# Mutations in a minibinder against a Salinisphaera plasmid stabilization protein

The target is a plasmid stabilization protein from Salinisphaera.

Target sequence: MTVEFHPEADDEFIAQIGFYESQRSGLGDAFVNAVYQTLERLLAFPELGKPAGQRTRRLLVQRFPHSVIYQYKNDRLFVLAIAHDKRQSGYWRDRT

Starting binder sequence: MDIEKKEEEFEKFQKEASKFGGLSKRLDRYVKKYKDELEELLNAEDGEAAEAILRVISLILRIFSFQAKQEKKKKQ

The predicted pose of the binder on its target:
């Protein structure tokens, strides 16, 4: 199974890394590690995330106020967003 | 602030990024952006901000390295 990021999800991820690193040295690294640990769990159990509508699922990133928003189909995990908890639900809906 | 060390560290990042040259226009854009920011911070003698930039670009390279590995899996 492969992982692919929507370009806007990549941009979100990189922007959040910059934010966390500006808050404290090493916090960006911790965020990247947490996101990748979430992806590893999804690669093992693609249906672990809760349904989030429109054939998407979401799984919380531990220790950070973000969720991985994804679709699983044809042995591919497609990441639509690394969504902050306070963002409007479903803002990723046009990224499919 | 050791300007020479920070410049050497960024050159290492540029060399690593070149291994993905042509793989992603987005990576090239990020490297260029952060090179410009690093130069501004070094001119302003803001060593802490320069260090943070170097850590961010290192993490960006890690993300693109992961994506390159996924692309190889698709071709196998």
């Amino acid at each position: 199974m492969t992982v692919e990021f929507h370009p806007e999800a990549d941009d979100e991820f990189i922007a959040q890394i910059g934010f966390y690193e500006s808050q404290r040295s090493g916090l960006g690294d911790a965020f990247v590690n947490a996101v990748y640990q979430t992806l590893e769990r999804l690669l093992a159990f693609p249906e672990l995330g809760k349904p989030a509508g429109q054939r998407t699922r979401r799984l919380l990133v531990q220790r950070f106020p973000h969720s991985v928003i994804y679709q699983y189909k044809n042995d591919r995990l497609f990441v639509l967003a690394i969504a902050h908890d306070k963002r409007q639900s479903g803002y990723w809906r046009d990224r499919t | 602030m050791d300007i020479e060390k920070k410049e050497e560290e960024f050159e290492k990042f540029q060399k690593e990024a070149s291994k993905f040259g042509g793989l992603s226009k987005r990576l090239d854009r990020y490297v260029k952006k952060y090179k410009d920011e690093l130069e501004e911070l070094l001119n302003a003698e803001d060593g802490e901000a320069a260090e943070a930039i170097l850590r961010v670009i290192s993490l960006i390279l890690r993300i693109f390295s992961f994506q390159a590995k996924q692309e190889k899996k698709k071709k196998q």

All structures and binding effects described here are computed predictions rather than experimental measurements.

## Trial 1: Arg26Lys + Gln70Phe

Arg26Lys + Gln70Phe is predicted to weaken binding greatly relative to the starting design. In that design, Arg26 on binder helix 2 forms salt bridges with target Asp10 and Asp11, and Gln70 on helix 3 hydrogen-bonds to the backbone of target Val3. Lysine has a shorter reach and phenylalanine cannot make that bond, but the mutant is not placed reliably and neither mutation can be blamed alone.

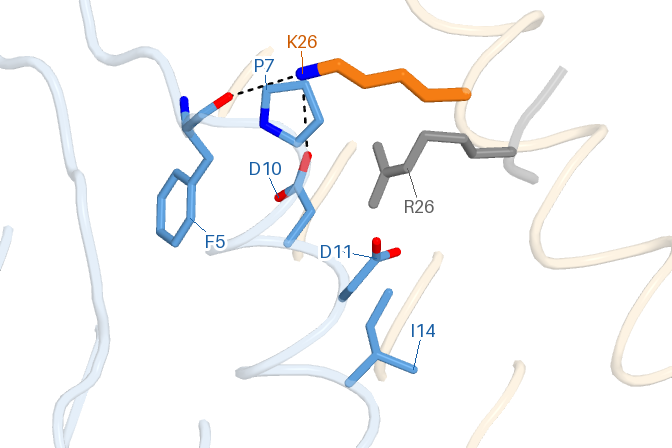
Arg26Lys near target Asp10 and Asp11, with the old side chain in gray, the new one in orange and target residues in blue. Each close-up shows one of several predicted models, with close polar atoms joined by dashes; the text counts only contacts that most of the models share.

## Trial 2: Leu41Ala + Lys74Arg

Leu41Ala + Lys74Arg ranks better and becomes the running best. Binder position 41, on helix 2, makes no lasting target contact with either side chain. Near the end of helix 3, Lys74 forms a salt bridge with target Glu4, whereas Arg74 lies against Thr2 and Glu4 and hydrogen-bonds to the Val3 backbone. Arginine's broad guanidinium group plausibly suits this strand, although the trial does not separate the two mutations.

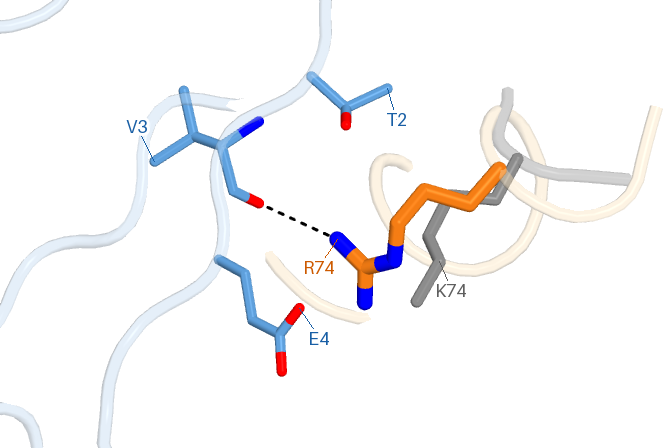
Lys74Arg beside target Thr2, Val3 and Glu4.

## Trial 3: Glu7Leu + Tyr30Pro

With Glu7Leu + Tyr30Pro, predicted affinity is higher, and both mutations are carried forward. Binder position 7, on helix 1, stays out of the interface. On helix 2, Pro30 keeps the tyrosine's contact with target Ile14 but gives up its hydrogen bond to Asp11. Binder Arg26 gains a hydrogen bond to the target's Phe5 backbone, and binder Ile63 meets target Tyr36 as Arg62 leaves it. A small repositioning may underlie the gain, which cannot be assigned to either mutation.

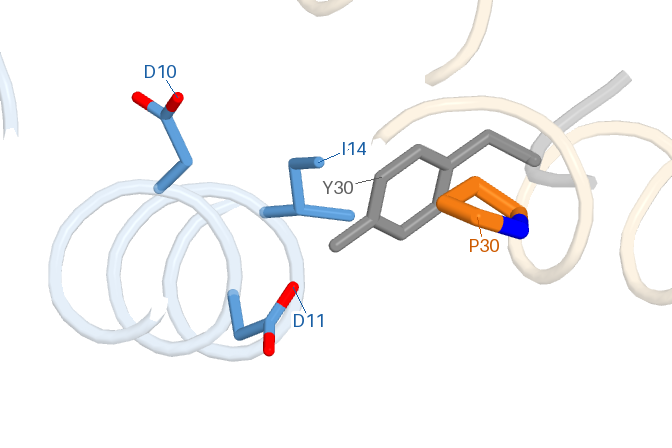
Tyr30Pro near target Asp10, Asp11 and Ile14.

## Trial 4: Leu59Ser

Leu59Ser is predicted to be harmful. Leu59, on binder helix 3, covers target Ile17, Gly28, Asp29 and Val32, while serine reaches only Ile17. Binder Ile63 and Phe64 also lose touch with target Tyr36 and Asp10, respectively. The small polar side chain probably leaves this largely nonpolar patch underfilled.

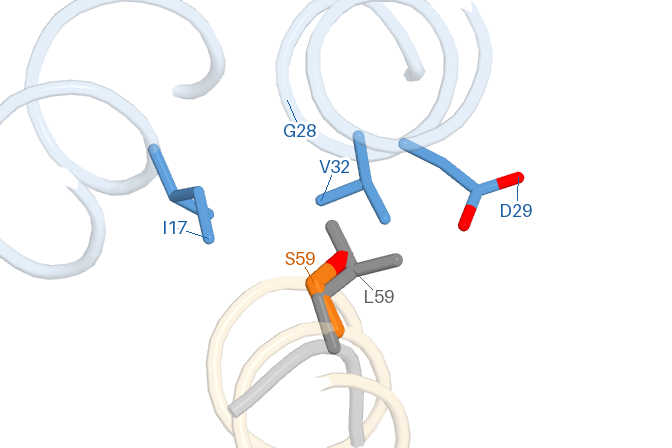
Leu59Ser among target Ile17, Gly28, Asp29 and Val32.

## Trial 5: Leu59Trp + Arg74Lys

Leu59Trp + Arg74Lys ranks far worse than the running best. No dependable complex emerges to compare with Leu59's packing or Arg74's contacts, which in the running best include a salt bridge to target Glu4. The starting design docks with Lys74, so crowding by tryptophan is the likelier cause, though it is not tested alone.

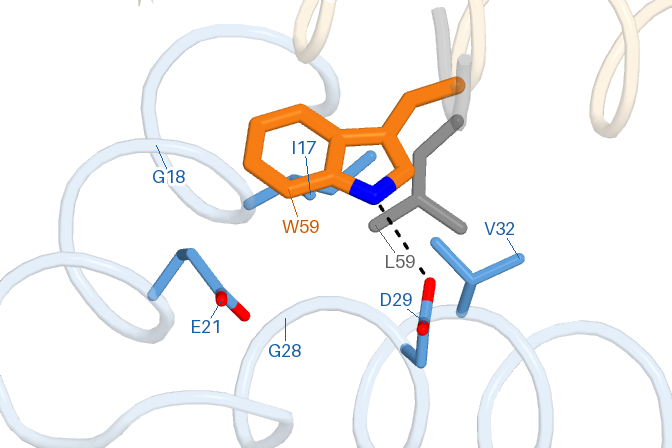
Leu59Trp near target Ile17, Glu21, Gly28 and Val32.

## Trial 6: Lys19Pro + Leu59Ser

The Lys19Pro + Leu59Ser variant is predicted to bind much more weakly. Ser59 again retains only target Ile17, and binder Arg26 now loses its bond to the target's Phe5 backbone. Binder position 19 has no persistent target contact before or after. Because the drop exceeds that of Leu59Ser alone, proline appears to add a cost, perhaps by disturbing helix 1.

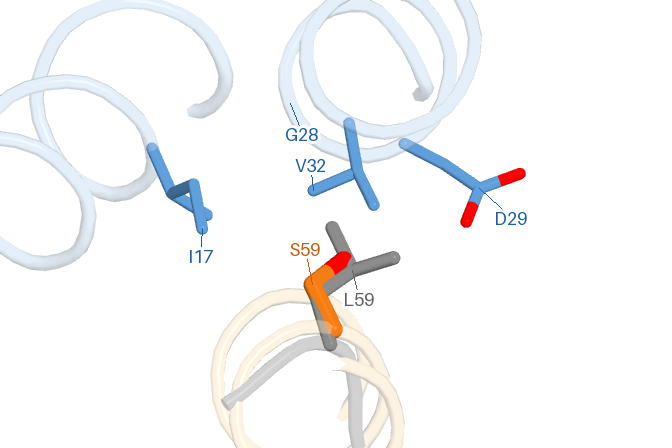
Leu59Ser with target Ile17, Gly28, Asp29 and Val32.

## Trial 7: Phe13Gln

Phe13Gln lowers predicted affinity. Neither side chain at this position on binder helix 1 engages the target. Even so, binder Arg26 loses the target's Phe5 backbone and Phe64 loses Asp10, while Arg62 regains Tyr36. The phenylalanine may support the binder's own fold and thereby position its interface helices.

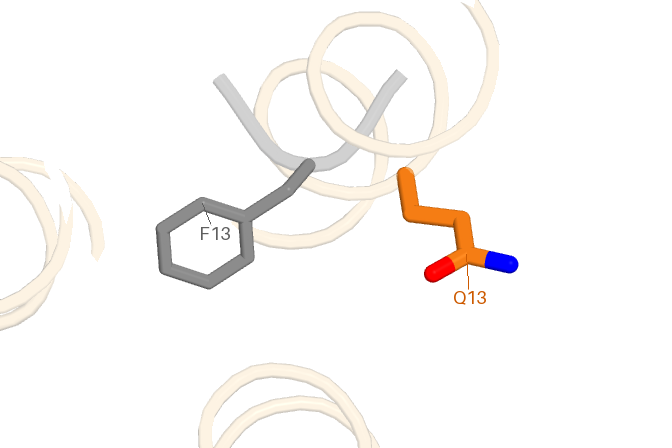
Phe13Gln, with the old binder overlaid on the new pose and no target residue close enough to draw.

## Trial 8: Ile63Val + Arg74Glu

Ile63Val + Arg74Glu is predicted to be very harmful. On binder helix 3, Ile63 rests against target Phe13, Ile17, Val32 and Tyr36, of which the shorter valine keeps only Phe13. Glu74 forfeits arginine's strand contacts and puts a negative charge near target Glu4. Poorer packing and charge repulsion could both contribute.

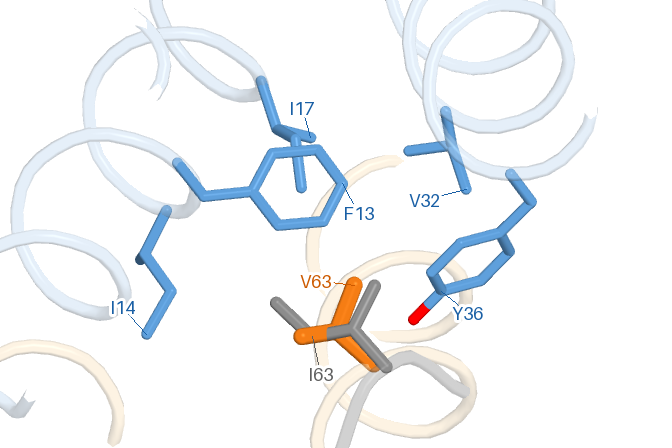
Ile63Val among target Phe13, Ile17, Val32 and Tyr36.

## Trial 9: Arg74Trp

Arg74Trp ranks much worse. Tryptophan hydrogen-bonds to target Thr2 and touches Thr2 and Arg76, but the Glu4 salt bridge and the Val3 backbone bond disappear. The new aromatic contacts apparently do not compensate for those polar interactions.

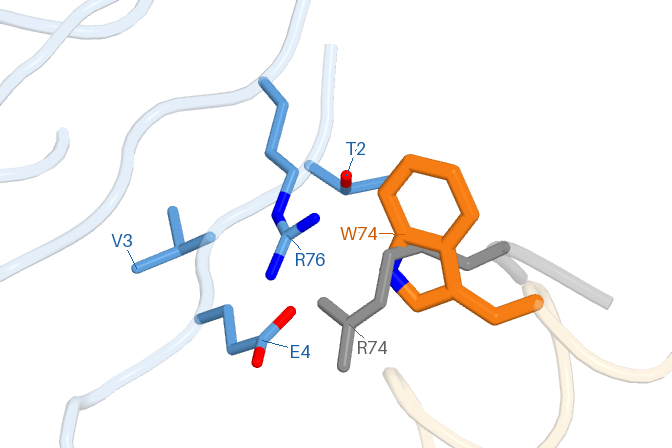
Arg74Trp near target Thr2, Val3, Glu4 and Arg76.

## Trial 10: Asp36Lys

Asp36Lys is predicted to strengthen binding greatly and joins the running best. This position on binder helix 2 has no stable target contact in either form, so the contacts do not explain the gain. Longer-range attraction to the target's acidic residues is one possibility, and a more stable binder helix is another.

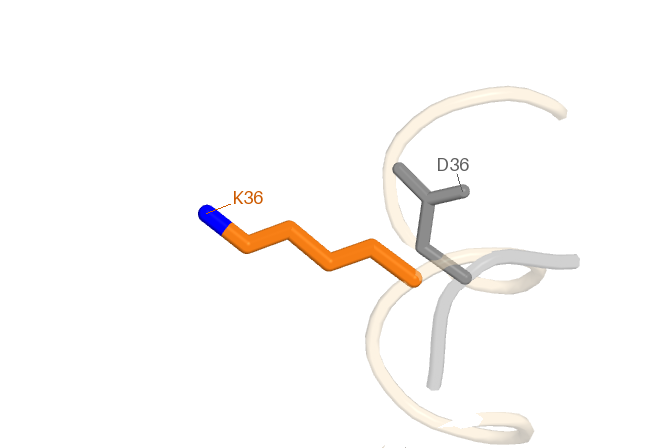
Asp36Lys, with no target residue near enough to draw.

## Trial 11: Ala52Phe + Phe64Asn

For Ala52Phe + Phe64Asn, predicted affinity is far lower. On binder helix 3, Ala52 only grazes target Glu21, whereas Phe52 lies against Glu21 and Ser22. Asn64, however, loses the phenylalanine's packing on target Asp10 and Ile14, and binder Leu59 and Ile63 both pull away from target Val32. Looser central packing may outweigh the added peripheral contact, though either mutation could cause it.

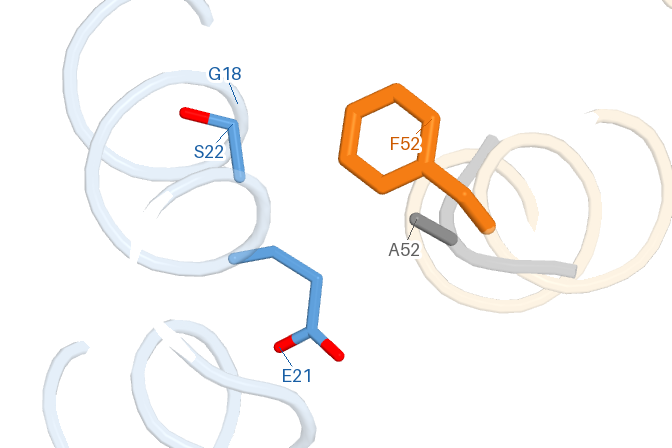
Ala52Phe near target Gly18, Glu21 and Ser22.

## Trial 12: Arg62Gln + Phe66Val

Arg62Gln + Phe66Val is predicted to weaken binding sharply. On helix 3 of the running best, Arg62 forms a salt bridge with target Asp29, hydrogen-bonds to Asn33 and touches Val32, while Phe66 meets Val3 and Tyr36. The mutations remove a charge and an aromatic ring. Either could matter, and the mutant's placement is too uncertain to show its contacts.

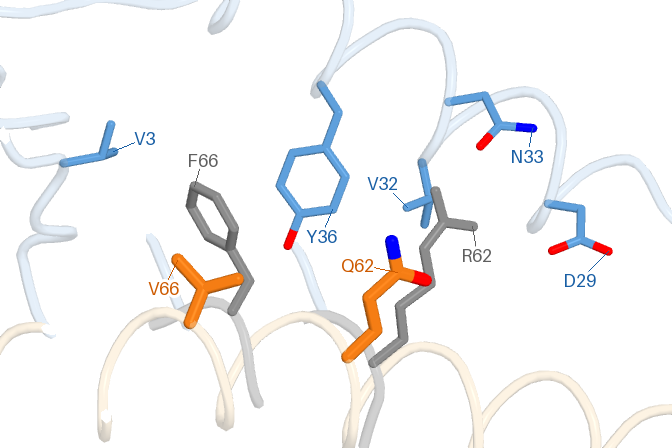
Arg62Gln + Phe66Val near target Val3, Asp29, Val32, Asn33 and Tyr36.

## Trial 13: Arg62Phe + Arg74Asn

The Arg62Phe + Arg74Asn variant ranks far worse. Binder Phe62 packs against target Val32 and Tyr36 but cannot bond to Asp29 or Asn33. Binder Asn74 contacts only target Thr2, through packing and a hydrogen bond. Losing the salt bridges to Asp29 and Glu4 together is a plausible explanation.

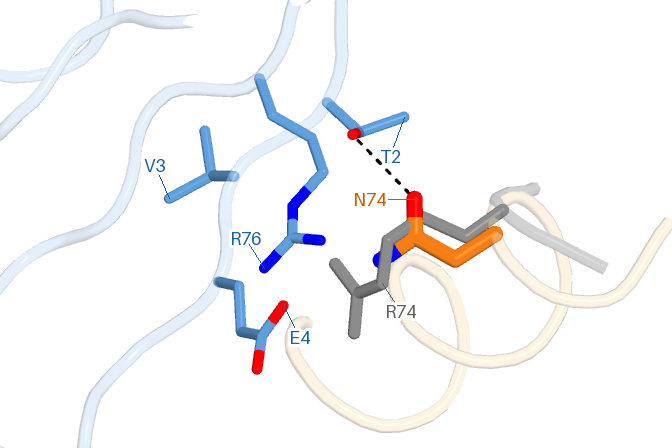
Arg74Asn beside target Thr2, Val3 and Glu4.

## Trial 14: Tyr34Ile + Arg62Lys

Tyr34Ile + Arg62Lys is predicted to be strongly harmful. On binder helix 2, Tyr34 brushes target Ile14 and Gly18, and isoleucine sits more firmly on Ile14. Lys62 preserves the bonds to target Asp29 and Asn33 but loses Val32, while binder Arg26 releases target Phe5 and Pro7. Keeping the charge at position 62 does not protect this pair, whose individual effects remain unresolved.

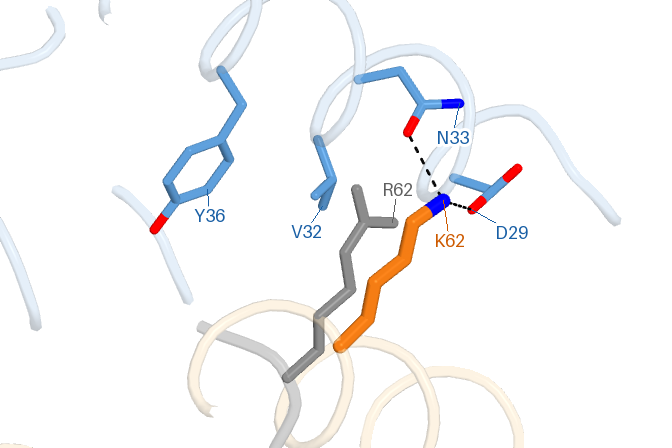
Arg62Lys near target Asp29, Val32 and Asn33.

## Trial 15: Arg26Ile + Phe64Met

With Arg26Ile + Phe64Met, the binder is predicted to bind more weakly. Ile26 still touches target Asp10 but loses the salt bridge to it, the Phe5 backbone bond and the Pro7 contact. Met64 only skims target Asp10 and Ile14, where phenylalanine packs firmly. Both losses may contribute.

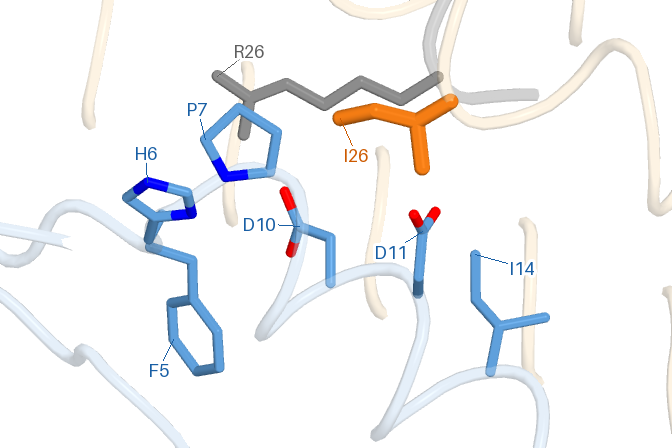
Arg26Ile near target Phe5, Pro7 and Asp10.

## Trial 16: Ala52Asp + Leu59Lys

Predicted affinity falls steeply with Ala52Asp + Leu59Lys. The mutations put an acid where binder Ala52 approaches target Glu21, and a charge where Leu59 covers target Ile17 and Val32. Repulsion and charge burial are both conceivable, but no trustworthy binding mode is available to confirm either.

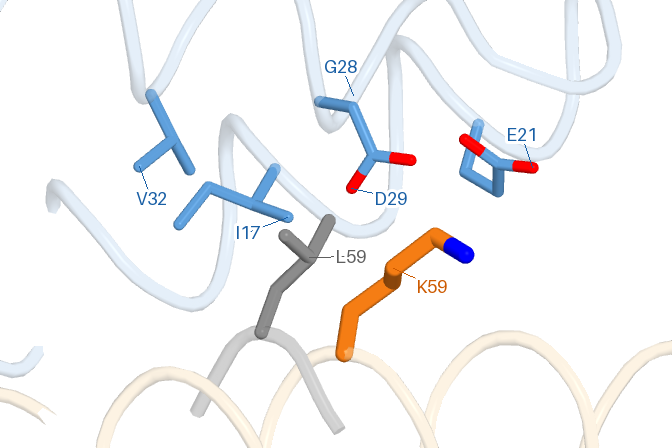
Leu59Lys near target Ile17, Asp29 and Val32.

## Trial 17: Phe64Leu

Phe64Leu is predicted to weaken binding substantially. Leucine does not maintain the ring's contacts with target Asp10 and Ile14, which binder Leu27 now touches instead. Binder Ile63 also loses target Ile17 and Val32. This single mutation suggests that hydrophobicity is insufficient here and that the ring's size and shape help seat helix 3.

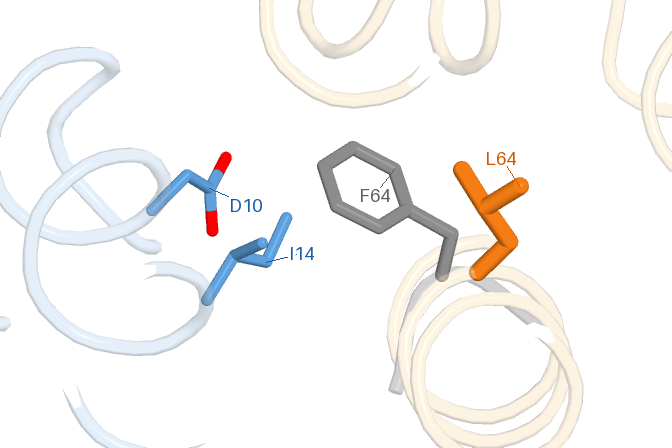
Phe64Leu beside target Asp10 and Ile14.

## Trial 18: Arg74Tyr

Arg74Tyr ranks much worse than the running best. Tyrosine touches only target Thr2, giving up Glu4 and the Val3 backbone, and neighboring binder Lys73 loses Thr2. As with tryptophan, a neutral ring appears to be a poor substitute for arginine along this strand.

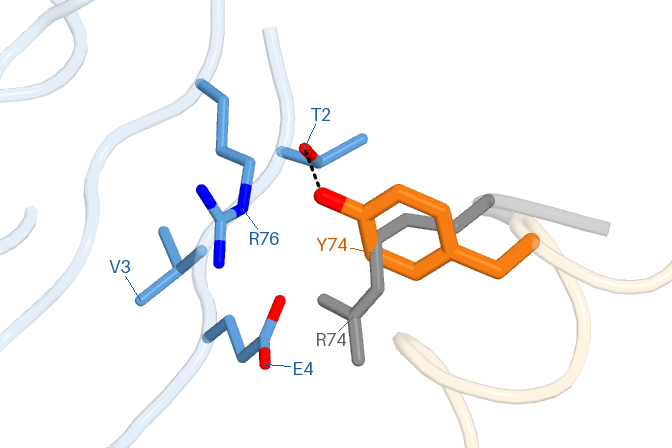
Arg74Tyr near target Thr2, Val3 and Glu4.

## Trial 19: Tyr34Ile + Leu59His

Tyr34Ile + Leu59His is predicted to bind far more weakly, and its position on the target is uncertain. A polar ring may fit poorly on the patch around target Ile17 and Val32 that binder Leu59 fills. Tyr34Ile also appears in the unfavorable trial 14, however, so histidine cannot be singled out.

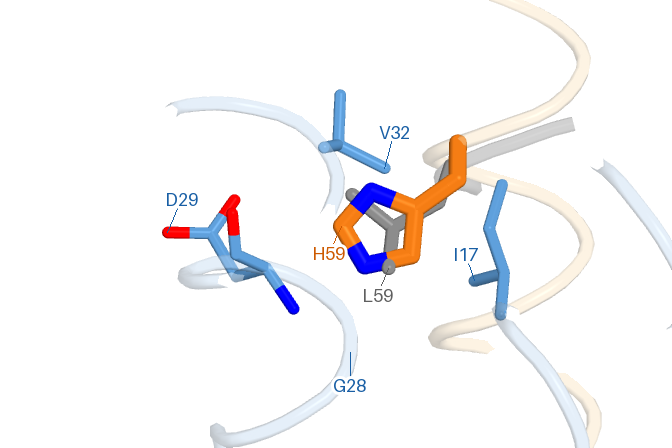
Leu59His among target Ile17, Gly28, Asp29 and Val32.

## The best design

The best design, reached in trial 10, carries Glu7Leu + Tyr30Pro + Asp36Lys + Leu41Ala + Lys74Arg. It ranks far better than the starting design, and its interface is predicted with confidence.

Final binder sequence: MDIEKKLEEFEKFQKEASKFGGLSKRLDRPVKKYKKELEEALNAEDGEAAEAILRVISLILRIFSFQAKQEKKRKQ

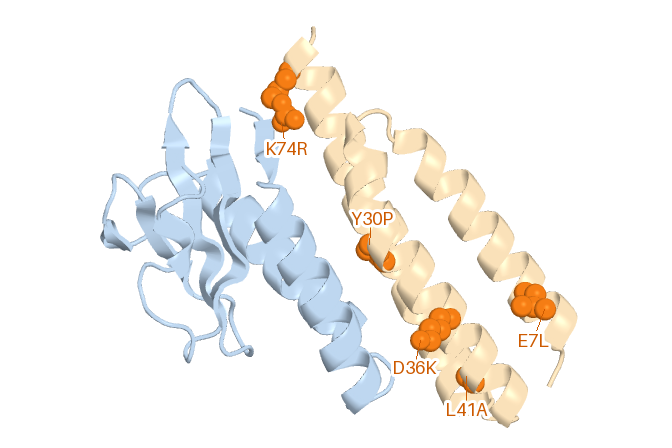
The final complex, with the target in pale blue, the binder in pale orange and side chains that differ from the start as orange spheres.

## What the predictions favor for this target

The predictions favor a close-fitting nonpolar center on binder helix 3. Leu59 and Ile63 cover the surface around target Ile17 and Val32, Phe64 lies on Asp10 and Ile14, and Phe66 meets Val3 and Tyr36. Single mutations support leucine at 59 and phenylalanine at 64, while the evidence for 63 and 66 comes from pairs.

Around this center, they favor arginines facing the target's acids: binder Arg26 at Asp10, Arg62 at Asp29 and Arg74 at Glu4. Arg26 and Arg74 also bond to the target backbone, and only Arg74 is tested by single mutations. Binder Arg29 and Arg55 form salt bridges with target Asp11 and Glu21, and Gln67 and Gln70 hydrogen-bond to Asp10 and the Val3 backbone, though none of these is tested alone. Away from the interface, binder Phe13 and Lys36 are preferred.

The predictions argue against shrinking the central side chains or making them polar, placing aromatic or acidic residues at binder position 74, and introducing proline at position 19.